# Minibinder variants against a YbaK domain protein

The target was a YbaK/aminoacyl-tRNA synthetase-associated domain-containing protein from the TACK group.

Target sequence: MKPLNLKRFEEELKRKGVRYRLIKLRTRTVSSRDVARHAEGEVKEDEVCKTVILKGDRGNLYAVLTLGYRKVNLNLVGRLVGQKVRLASLEELEDEGLKPGAVCPLTVNAQLIVDEEVFSKEKVNFSSGSEYHGVEIKPQDLYKLVDFVRARVSIPLEAER

Starting binder sequence: MERVRELMELVAELFANGQVDPDDLEQVRALVEEVVKRAKTEEEKRALLELIGAALASGLPLR

Modelled complex:
């Protein structure tokens, strides 16, 4: 498991000159709507991101950062990275030392893909890697923080319901 | 108590992050089997299954 440290995380954001807001969650959440309901302070549901872990057929690990109301399209990711991908199982996450509640897109040991739709927002939030804490930043500040591929890899979730 | 909290947070994050597709019956069944295996008491099992049920019913925001 990769160690995550909120204090070190904040120090890195400050060192990089990134404005951010910590978001404390009062309770466990299962959806972006729940994050918006249970955050201390204002959080808009359509600004909440999620990080989806994918496993490629050749064994590569990918992390996709997208909006909570979007669905990662495995075919689009597969075309982007040149191999078939699937959602990593709970066992695979644990074997890689990943805990879903602690997966931060900025620190996860995986090839990061940031979905194009994330950049349609003035601000977004995602897990800091610490329990019950998210972080809010401007999406353009991701370029200051982490290496990633920017691509369209999501579809509307509502199109499948 | 802390083990139960960890398990509940794990389940919540799996759904919140789209790491389990609620429309993929095999993934949902696999998750249910895993939580049943990890639950130590009937109370823990009930809490975890209720969380999974809530996640399945919640859906994502409509547009």
């Amino acid at each position: 498991m990769k160690p995550l440290n909120l204090k070190r995380f904040e120090e890195e954001l400050k060192r990089k000159g990134v404005r951010y807001r910590l978001i404390k969650l009062r309770t466990r959440t299962v959806s972006s709507r729940d994050v918006a309901r249970h955050a201390e302070g204002e959080v808009k549901e359509d600004e909440v991101c999620k990080t989806v872990i994918l496993k490629g057929d050749r064994g590569n690990l990918y992390a996709v950062l997208t909006l909570g109301y979007r669905k990662v399209n495995l075919n689009l990711v597969g075309r982007l990275v040149g191999q078939k991908v699937r959602l990593a199982s709970l066992e695979e996450l644990e074997d890689e030392g990943l805990k879903p509640g602690a997966v931060c897109p900025l620190t996860v040991n995986a090839q990061l893909i940031v979905d194009e739709e994330v950049f349609s927002k003035e601000k977004v939030n995602f897990s800091s890697g610490s329990e019950y804490h998210g972080v809010e930043i401007k999406p353009q500040d991701l370029y200051k923080l982490v290496d990633f591929v920017r691509a369209r890899v999501s579809i509307p979730l509502e199109a499948e319901r | 108590m802390e083990r139960v909290r960890e398990l509940m947070e794990l389940v919540a994050e799996l759904f919140a992050n789209g790491q389990v597709d609620p429309d993929d019956l095999e993934q949902v069944r696999a998750l249910v089997e895993e939580v049943v295996k990890r639950a130590k008491t009937e109370e823990e099992k009930r809490a975890l299954l209720e969380l999974i049920g809530a996640a399945l019913a919640s859906g994502l925001p409509l547009r």

All structures and binding outcomes reported here were computed, and none was measured.

Mutant 1. The binder received Arg5Lys, Asp21Leu and Gln27Phe. Arg5, in the first helix, had no stable target contact, loop residue Asp21 formed a salt bridge with target Lys71, and Gln27, in the second helix, grazed target Leu87. Compared with the starting design, the swaps produced far looser predicted binding and were dropped. No reliable binding pose emerged. Replacing exposed polar groups with hydrophobic ones may have been costly, but no single swap could be blamed.

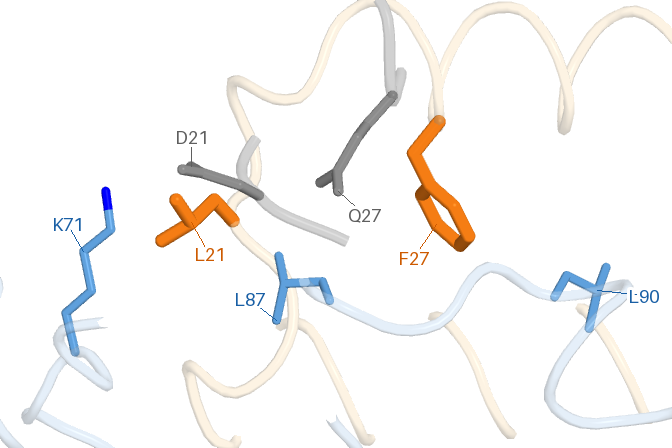
Asp21Leu and Gln27Phe overlaid on the earlier pose near target Lys71, Leu87 and Leu90, with old side chains gray, new ones orange and target residues blue. These views use one predicted model apiece and draw its polar contacts as dashes; some don't hold up in repeat predictions, and the text doesn't count them.

Mutant 2. Gln19Glu and Leu60Pro changed two binder loops. Gln19 hydrogen-bonded to the backbone of target Ile53 and Ala88 and rested against target Ile53 and Leu93, while Leu60 had no lasting contact. The pair appeared highly detrimental to predicted binding, so the starting design was kept. The binder could not be placed with confidence. Glutamate lacks glutamine's side-chain hydrogen-bond donor and may have put a charge in a sheltered site, although the proline could also have contributed.

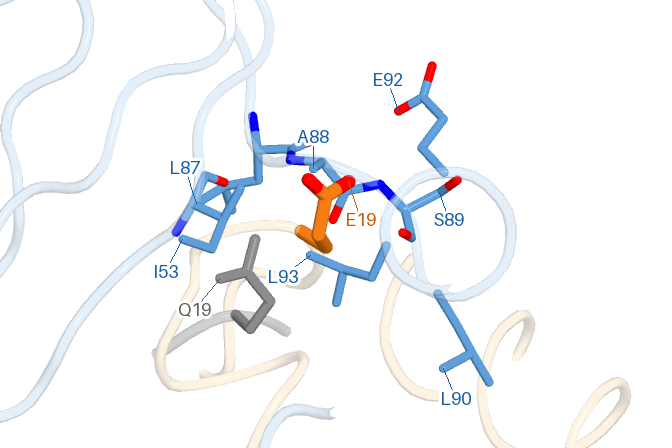
Gln19Glu overlaid on the earlier pose beside target Ile53, Ala88 and Leu93.

Mutant 3. Leu14Phe enlarged a side chain in the binder's first helix that lay against target Leu90 and Pro100. This form was predicted to perform far better than the starting design and became the best design so far. Phe14 kept those contacts and reached target Ser89 and Leu93, suggesting that the ring filled this largely hydrophobic patch more completely. The pose also shifted. Binder Glu13 gained a salt bridge to target Lys99, and binder Asn17 moved its hydrogen bond from the backbone of target Thr51 to that of Val30 and met target Pro100. Binder Leu10 left target Pro100, and Asp21 lost its salt bridge.

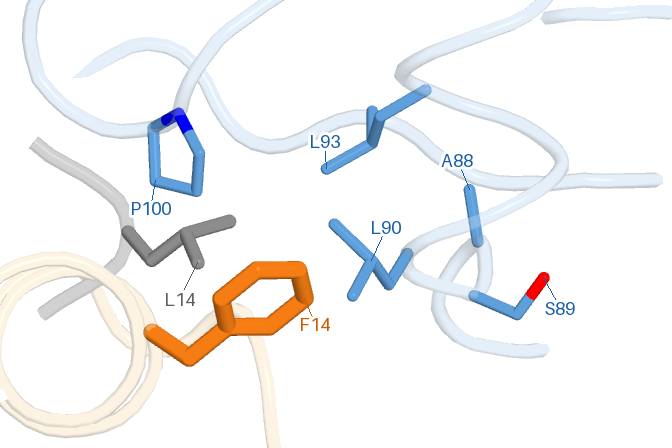
Leu14Phe among target Ser89, Leu90, Leu93 and Pro100.

Mutant 4. Ala16Lys replaced a small residue in the binder's first helix that touched target Val30 and Ser31. Next to the best design so far, the variant was predicted to bind about equally well, and it was not retained. Lys16 touched the same residues, while the binder lost the contacts of Glu13 with target Lys99 and Gln19 with target Pro100. The position probably had room for a long side chain but offered it nothing extra.

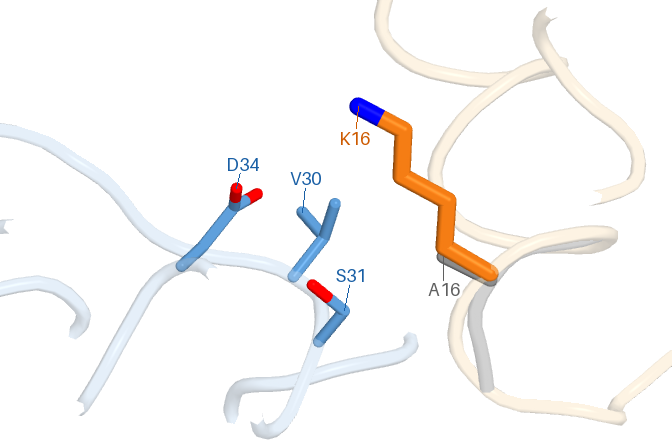
Ala16Lys beside target Val30, Ser31 and Asp34.

Mutant 5. Asp23Glu altered a binder loop residue with no stable contact, and Gln27Ala shortened the residue that grazed target Leu87. Relative to the best design so far, the mutant was expected to bind about the same, and neither swap was kept. Neither new residue engaged the target, and binder Glu34 lost a hydrogen bond to the backbone of target Leu90. Both swapped positions seemed peripheral.

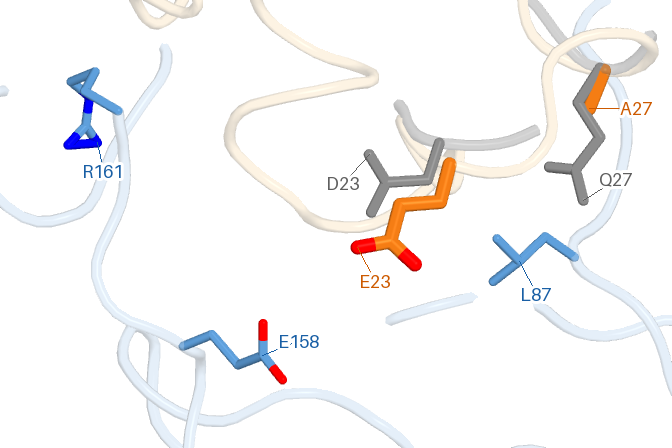
Asp23Glu and Gln27Ala with target Leu87, Glu158 and Arg161.

Mutant 6. Phe14Ala and Gln19Asp were combined. Binder Phe14 covered target Ser89, Leu90, Leu93 and Pro100, and Gln19 bonded to the backbone of target Ile53 and Ala88 while touching Ile53, Leu93 and Pro100. The swaps produced far looser predicted binding than the best design so far and were discarded. No dependable pose was found. Removing the ring or replacing the amide with a shorter acid could each have been responsible.

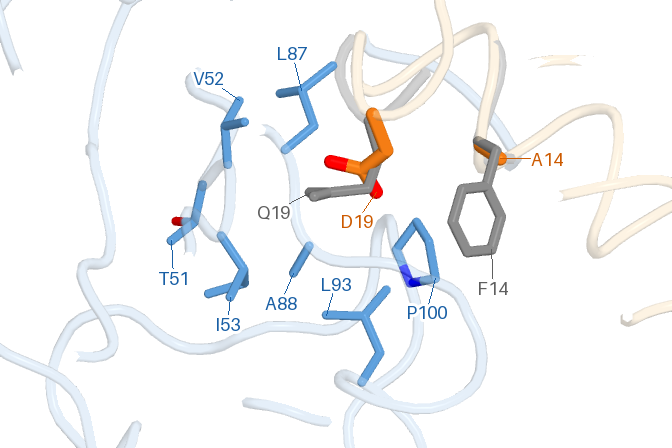
Gln19Asp and Phe14Ala overlaid on the earlier pose near target Ile53, Ala88, Leu93 and Pro100.

Mutant 7. Phe14Asn alone replaced the binder's ring on target Ser89, Leu90, Leu93 and Pro100. It appeared severely detrimental to modelled binding, and Phe14 was kept. The complex had no well-defined arrangement. A small polar amide was probably a poor match for this hydrophobic surface, and here the loss could be assigned to position 14.

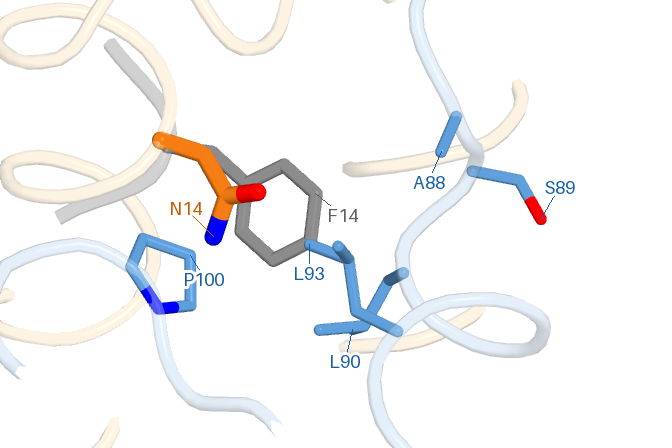
Phe14Asn with target Ser89, Leu90, Leu93 and Pro100.

Mutant 8. Gly18Met and Asp23Tyr enlarged two binder loop residues. Gly18 lightly touched target Val52 and Leu87, and Asp23 had no persistent contact. This form was predicted to perform far worse than the best design so far and was set aside. Its placement was uncertain. Glycine may have allowed a tight turn next to Gln19 that methionine could not, though the tyrosine's effect was not separated.

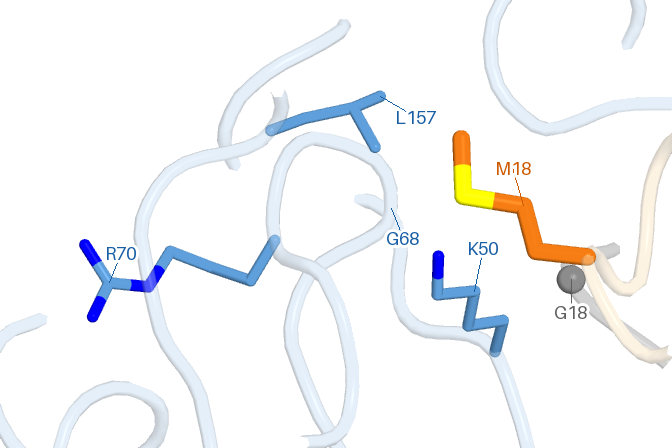
Gly18Met overlaid on the earlier pose near target Lys50, Gly68, Arg70 and Leu157.

Mutant 9. Leu10Phe and Leu31Met changed the binder's first and second helices, respectively. Leu10 lay against target Leu90 and Lys99, while Leu31 only brushed target Leu90. Next to the best design so far, the variant was predicted to bind far worse, and it was dropped. No credible pose resulted. A second ring one turn from Phe14 may have crowded the site, or either swap may have disturbed packing between the helices.

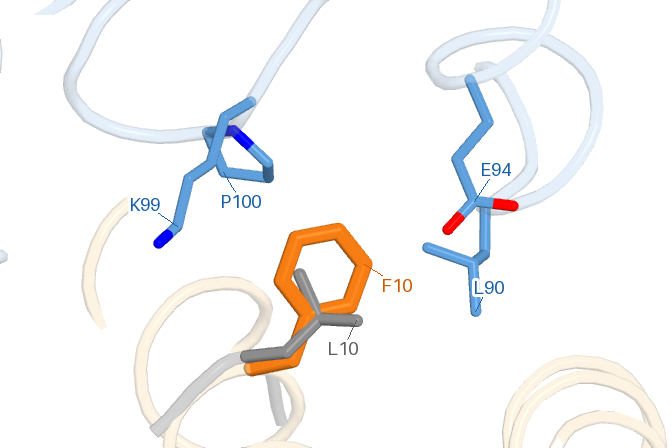
Leu10Phe beside target Leu90, Glu94, Lys99 and Pro100.

Mutant 10. Glu13Ala was paired with Leu25Pro. Binder Glu13 formed salt bridges with target Arg28 and Lys99 and touched target Val30, but sat near the like charge of target Glu131. Leu25, early in the second helix, had no stable contact. Relative to the best design so far, the mutant was expected to bind better, and both swaps were carried forward. Ala13 touched target Val30 and Pro100, Pro25 stayed clear of the target, and Phe14 lost contact with target Ser89. A nonpolar residue may have suited position 13 despite the lost salt bridges, but proline could also have helped by steadying the start of its helix.

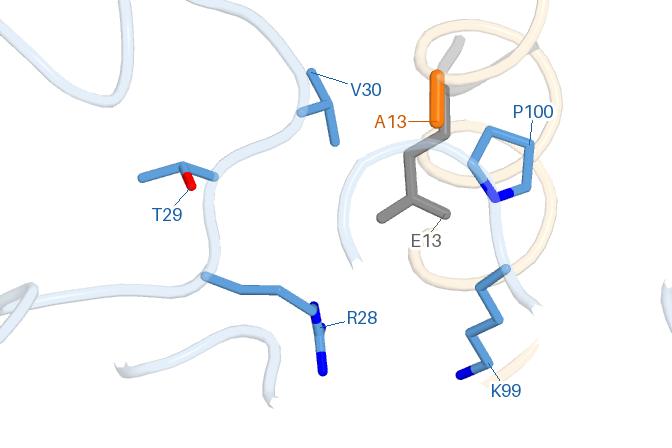
Glu13Ala with target Arg28, Val30, Lys99 and Pro100.

Mutant 11. Phe14Tyr, Asn17Tyr and Arg38His were introduced together. Binder Phe14 sat on target Leu90, Leu93 and Pro100, and Asn17 bonded to the backbone of target Val30 and touched Pro100. Arg38, in the second helix, leaned on target Leu90 and formed a salt bridge with Glu94. The swaps produced far looser predicted binding than the best design so far and were not kept. The pose was unresolved. A buried hydroxyl at 14, crowding at 17 and a lost salt bridge at 38 were all plausible causes.

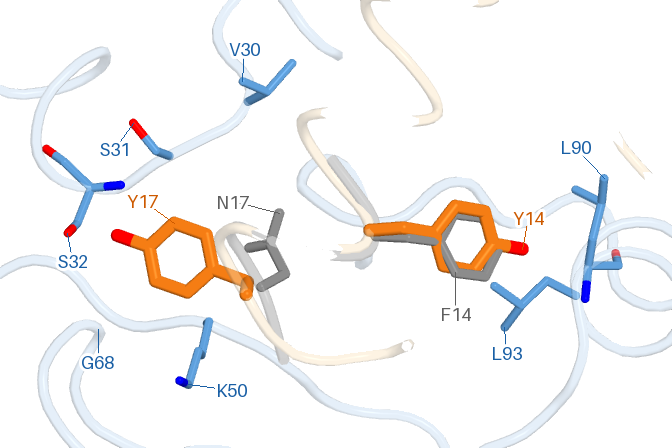
Asn17Tyr and Phe14Tyr overlaid on the earlier pose near target Val30, Lys50, Leu90 and Leu93.

Mutant 12. Phe14Met, Gln19Ala and Asp21Tyr replaced, respectively, the binder's ring on target Leu90, Leu93 and Pro100, its amide bonded to target Ile53 and Ala88, and an acid that now only grazed target Leu87. The combination appeared strongly detrimental to predicted binding and was discarded. Met14 kept the ring's partners, and Tyr21 reached target Lys71, Leu74 and Leu87 and bonded to the backbone of Val72. Ala19, however, made no hydrogen bonds and only faint contacts, while binder Asn17 and Glu34 lost packing. The new tyrosine contacts probably could not offset the missing amide or the more flexible residue at 14.

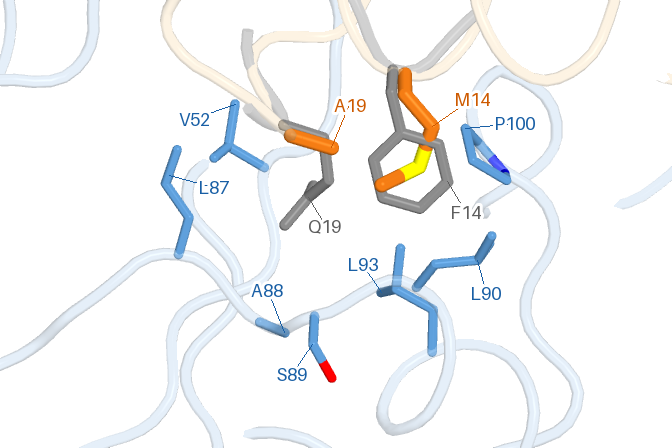
Gln19Ala and Phe14Met with target Ala88, Leu90, Leu93 and Pro100.

Mutant 13. Glu9Ser and Glu34Ser removed two acids from the binder's helices. Glu9 formed a salt bridge with target Arg28, and Glu34 touched target Leu90 near the like charge of Glu91. This form was predicted to perform on a par with the best design so far and was not adopted. Ser9 only skimmed target Arg28 and Val30. Ser34 kept the Leu90 contact and hydrogen-bonded to target Glu91, which also gained a salt bridge from binder Arg38. The gains and losses may have cancelled.

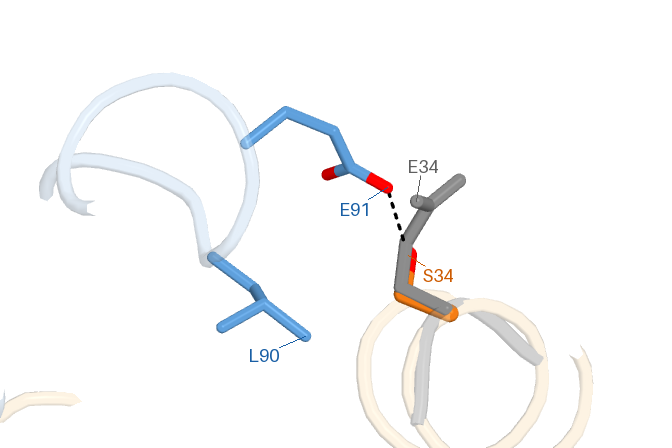
Glu34Ser beside target Leu90 and Glu91.

Mutant 14. Phe14Ala, Ala16Pro and Gln19Glu were combined. Binder Phe14 covered target Leu90, Leu93 and Pro100, Ala16 touched target Ser31, and Gln19 bonded to the backbone of target Ile53 and Ala88. Next to the best design so far, the variant was predicted to bind far worse, and it was rejected. No trustworthy pose was obtained. Besides the loss of the ring and the amide, proline may have distorted the end of the first helix.

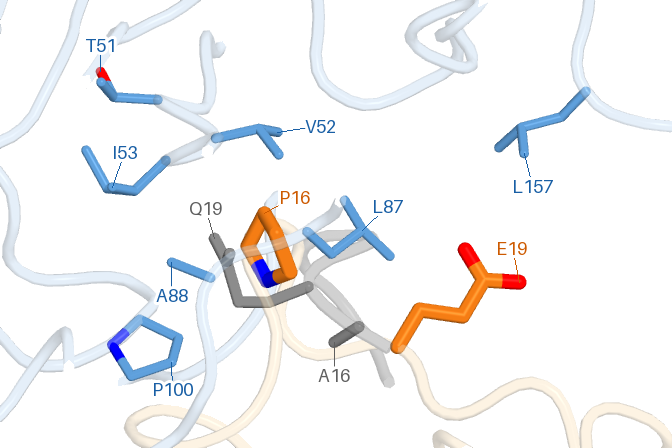
Gln19Glu and Ala16Pro overlaid on the earlier pose near target Thr51, Ile53, Ala88 and Pro100.

Mutant 15. Ala12Leu, Ala13Leu and Asn17Gly all fell in the binder's first helix. Ala12 had no stable contact, Ala13 touched target Val30 and Pro100, and Asn17 bonded to the backbone of target Val30 and touched Pro100. Relative to the best design so far, the mutant was expected to bind better, and all three swaps were carried forward. Leu12 reached target Val30, Leu13 added target Gly101, and Gly17 only brushed target Lys50 and Val52. Binder Glu2 gained a salt bridge to target Arg28, Glu9 met target Val30, and Leu10 regained target Pro100 as Gln19 left it. Broader hydrophobic coverage may have outweighed the lost hydrogen bond, though no swap was tested alone.

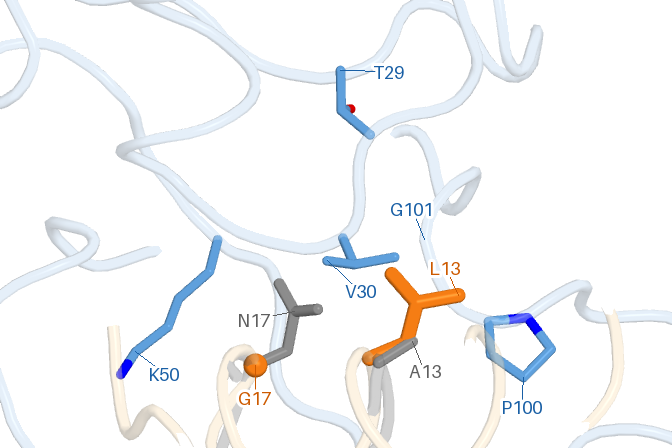
Ala13Leu and Asn17Gly with target Val30, Lys50, Pro100 and Gly101.

Mutant 16. Leu13Ile, Phe14Asn and Gly18Asp were made together. Binder Leu13 lay on target Val30, Pro100 and Gly101, Phe14 covered target Ser89, Leu90, Leu93 and Pro100, and Gly18 grazed target Lys50, Val52 and Leu87. The swaps produced far looser predicted binding than the best design so far and were dropped. Ile13 kept the same partners and Asp18 formed a salt bridge with target Lys50, but Asn14 retained only Pro100. Binder Glu34 and Arg38 also lost their packing against target Leu90. Given mutant 7, Phe14Asn was the likeliest cause.

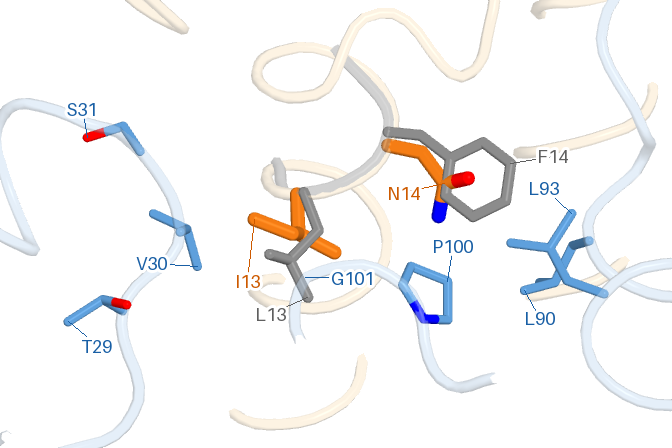
Leu13Ile and Phe14Asn with target Val30, Leu90, Leu93, Pro100 and Gly101.

Mutant 17. Glu6Arg and Glu9Arg reversed two charges in the binder's first helix. Glu6 lightly touched target Arg28, while Glu9 formed a salt bridge with it and touched target Val30. The pair appeared essentially inconsequential for predicted binding and was not kept. Arg6 had no stable contact, and binder Glu2 lost its salt bridge. Arg9 lay against target Val30 and the like-charged Arg28, but bonded to the backbone of target Thr29 and paired with Glu131. This edge of the site seemed to offer partners for either charge.

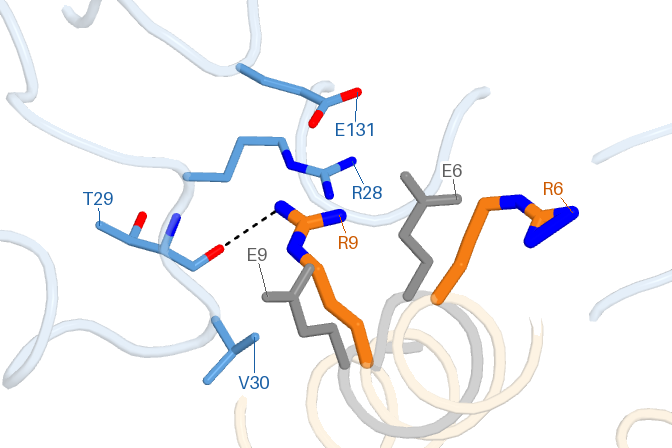
Glu9Arg and Glu6Arg with target Arg28, Thr29, Val30 and Glu131.

Mutant 15 was the best design overall, differing from the start by Ala12Leu, Glu13Leu, Leu14Phe, Asn17Gly and Leu25Pro. It was predicted to bind far better than the starting design, with a confidently modelled interface.

Final binder sequence: MERVRELMELVLLFFAGGQVDPDDPEQVRALVEEVVKRAKTEEEKRALLELIGAALASGLPLR

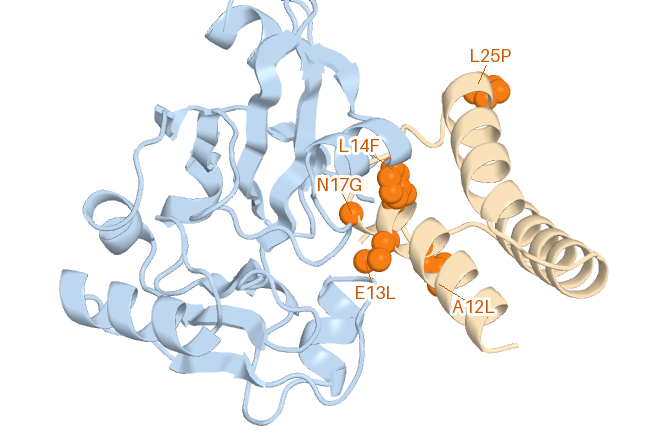
The final complex, with the target pale blue, the binder pale orange and the side chains that differ from the start shown as orange spheres.

The predictions favored a hydrophobic face on the binder's first helix. The clearest preference was for phenylalanine at 14, covering target Leu90, Leu93 and Pro100, with Leu10 alongside. Leucines at 12 and 13 extended this face over target Val30, Pro100 and Gly101, and arrived together with glycine at 17. In the following loop, the predictions favored keeping Gly18 and Gln19, the latter bonding to the backbone of target Ile53 and Ala88. Every mutant that changed either was predicted to bind far worse, although each also carried other swaps.

At the rim, binder Arg38 paired with target Glu94, and Glu2 and Glu9 with target Arg28. Binder Leu62 met target Leu157 and Arg63 met target Glu45 and Tyr69, but neither was varied. Binder positions 6, 9, 16, 23, 27 and 34 each tolerated at least one replacement without predicted gain. The predictions argued most firmly against a small polar residue at 14 and, less directly, against acids at 19, added bulk at 10, 17 or 18, and proline at 16.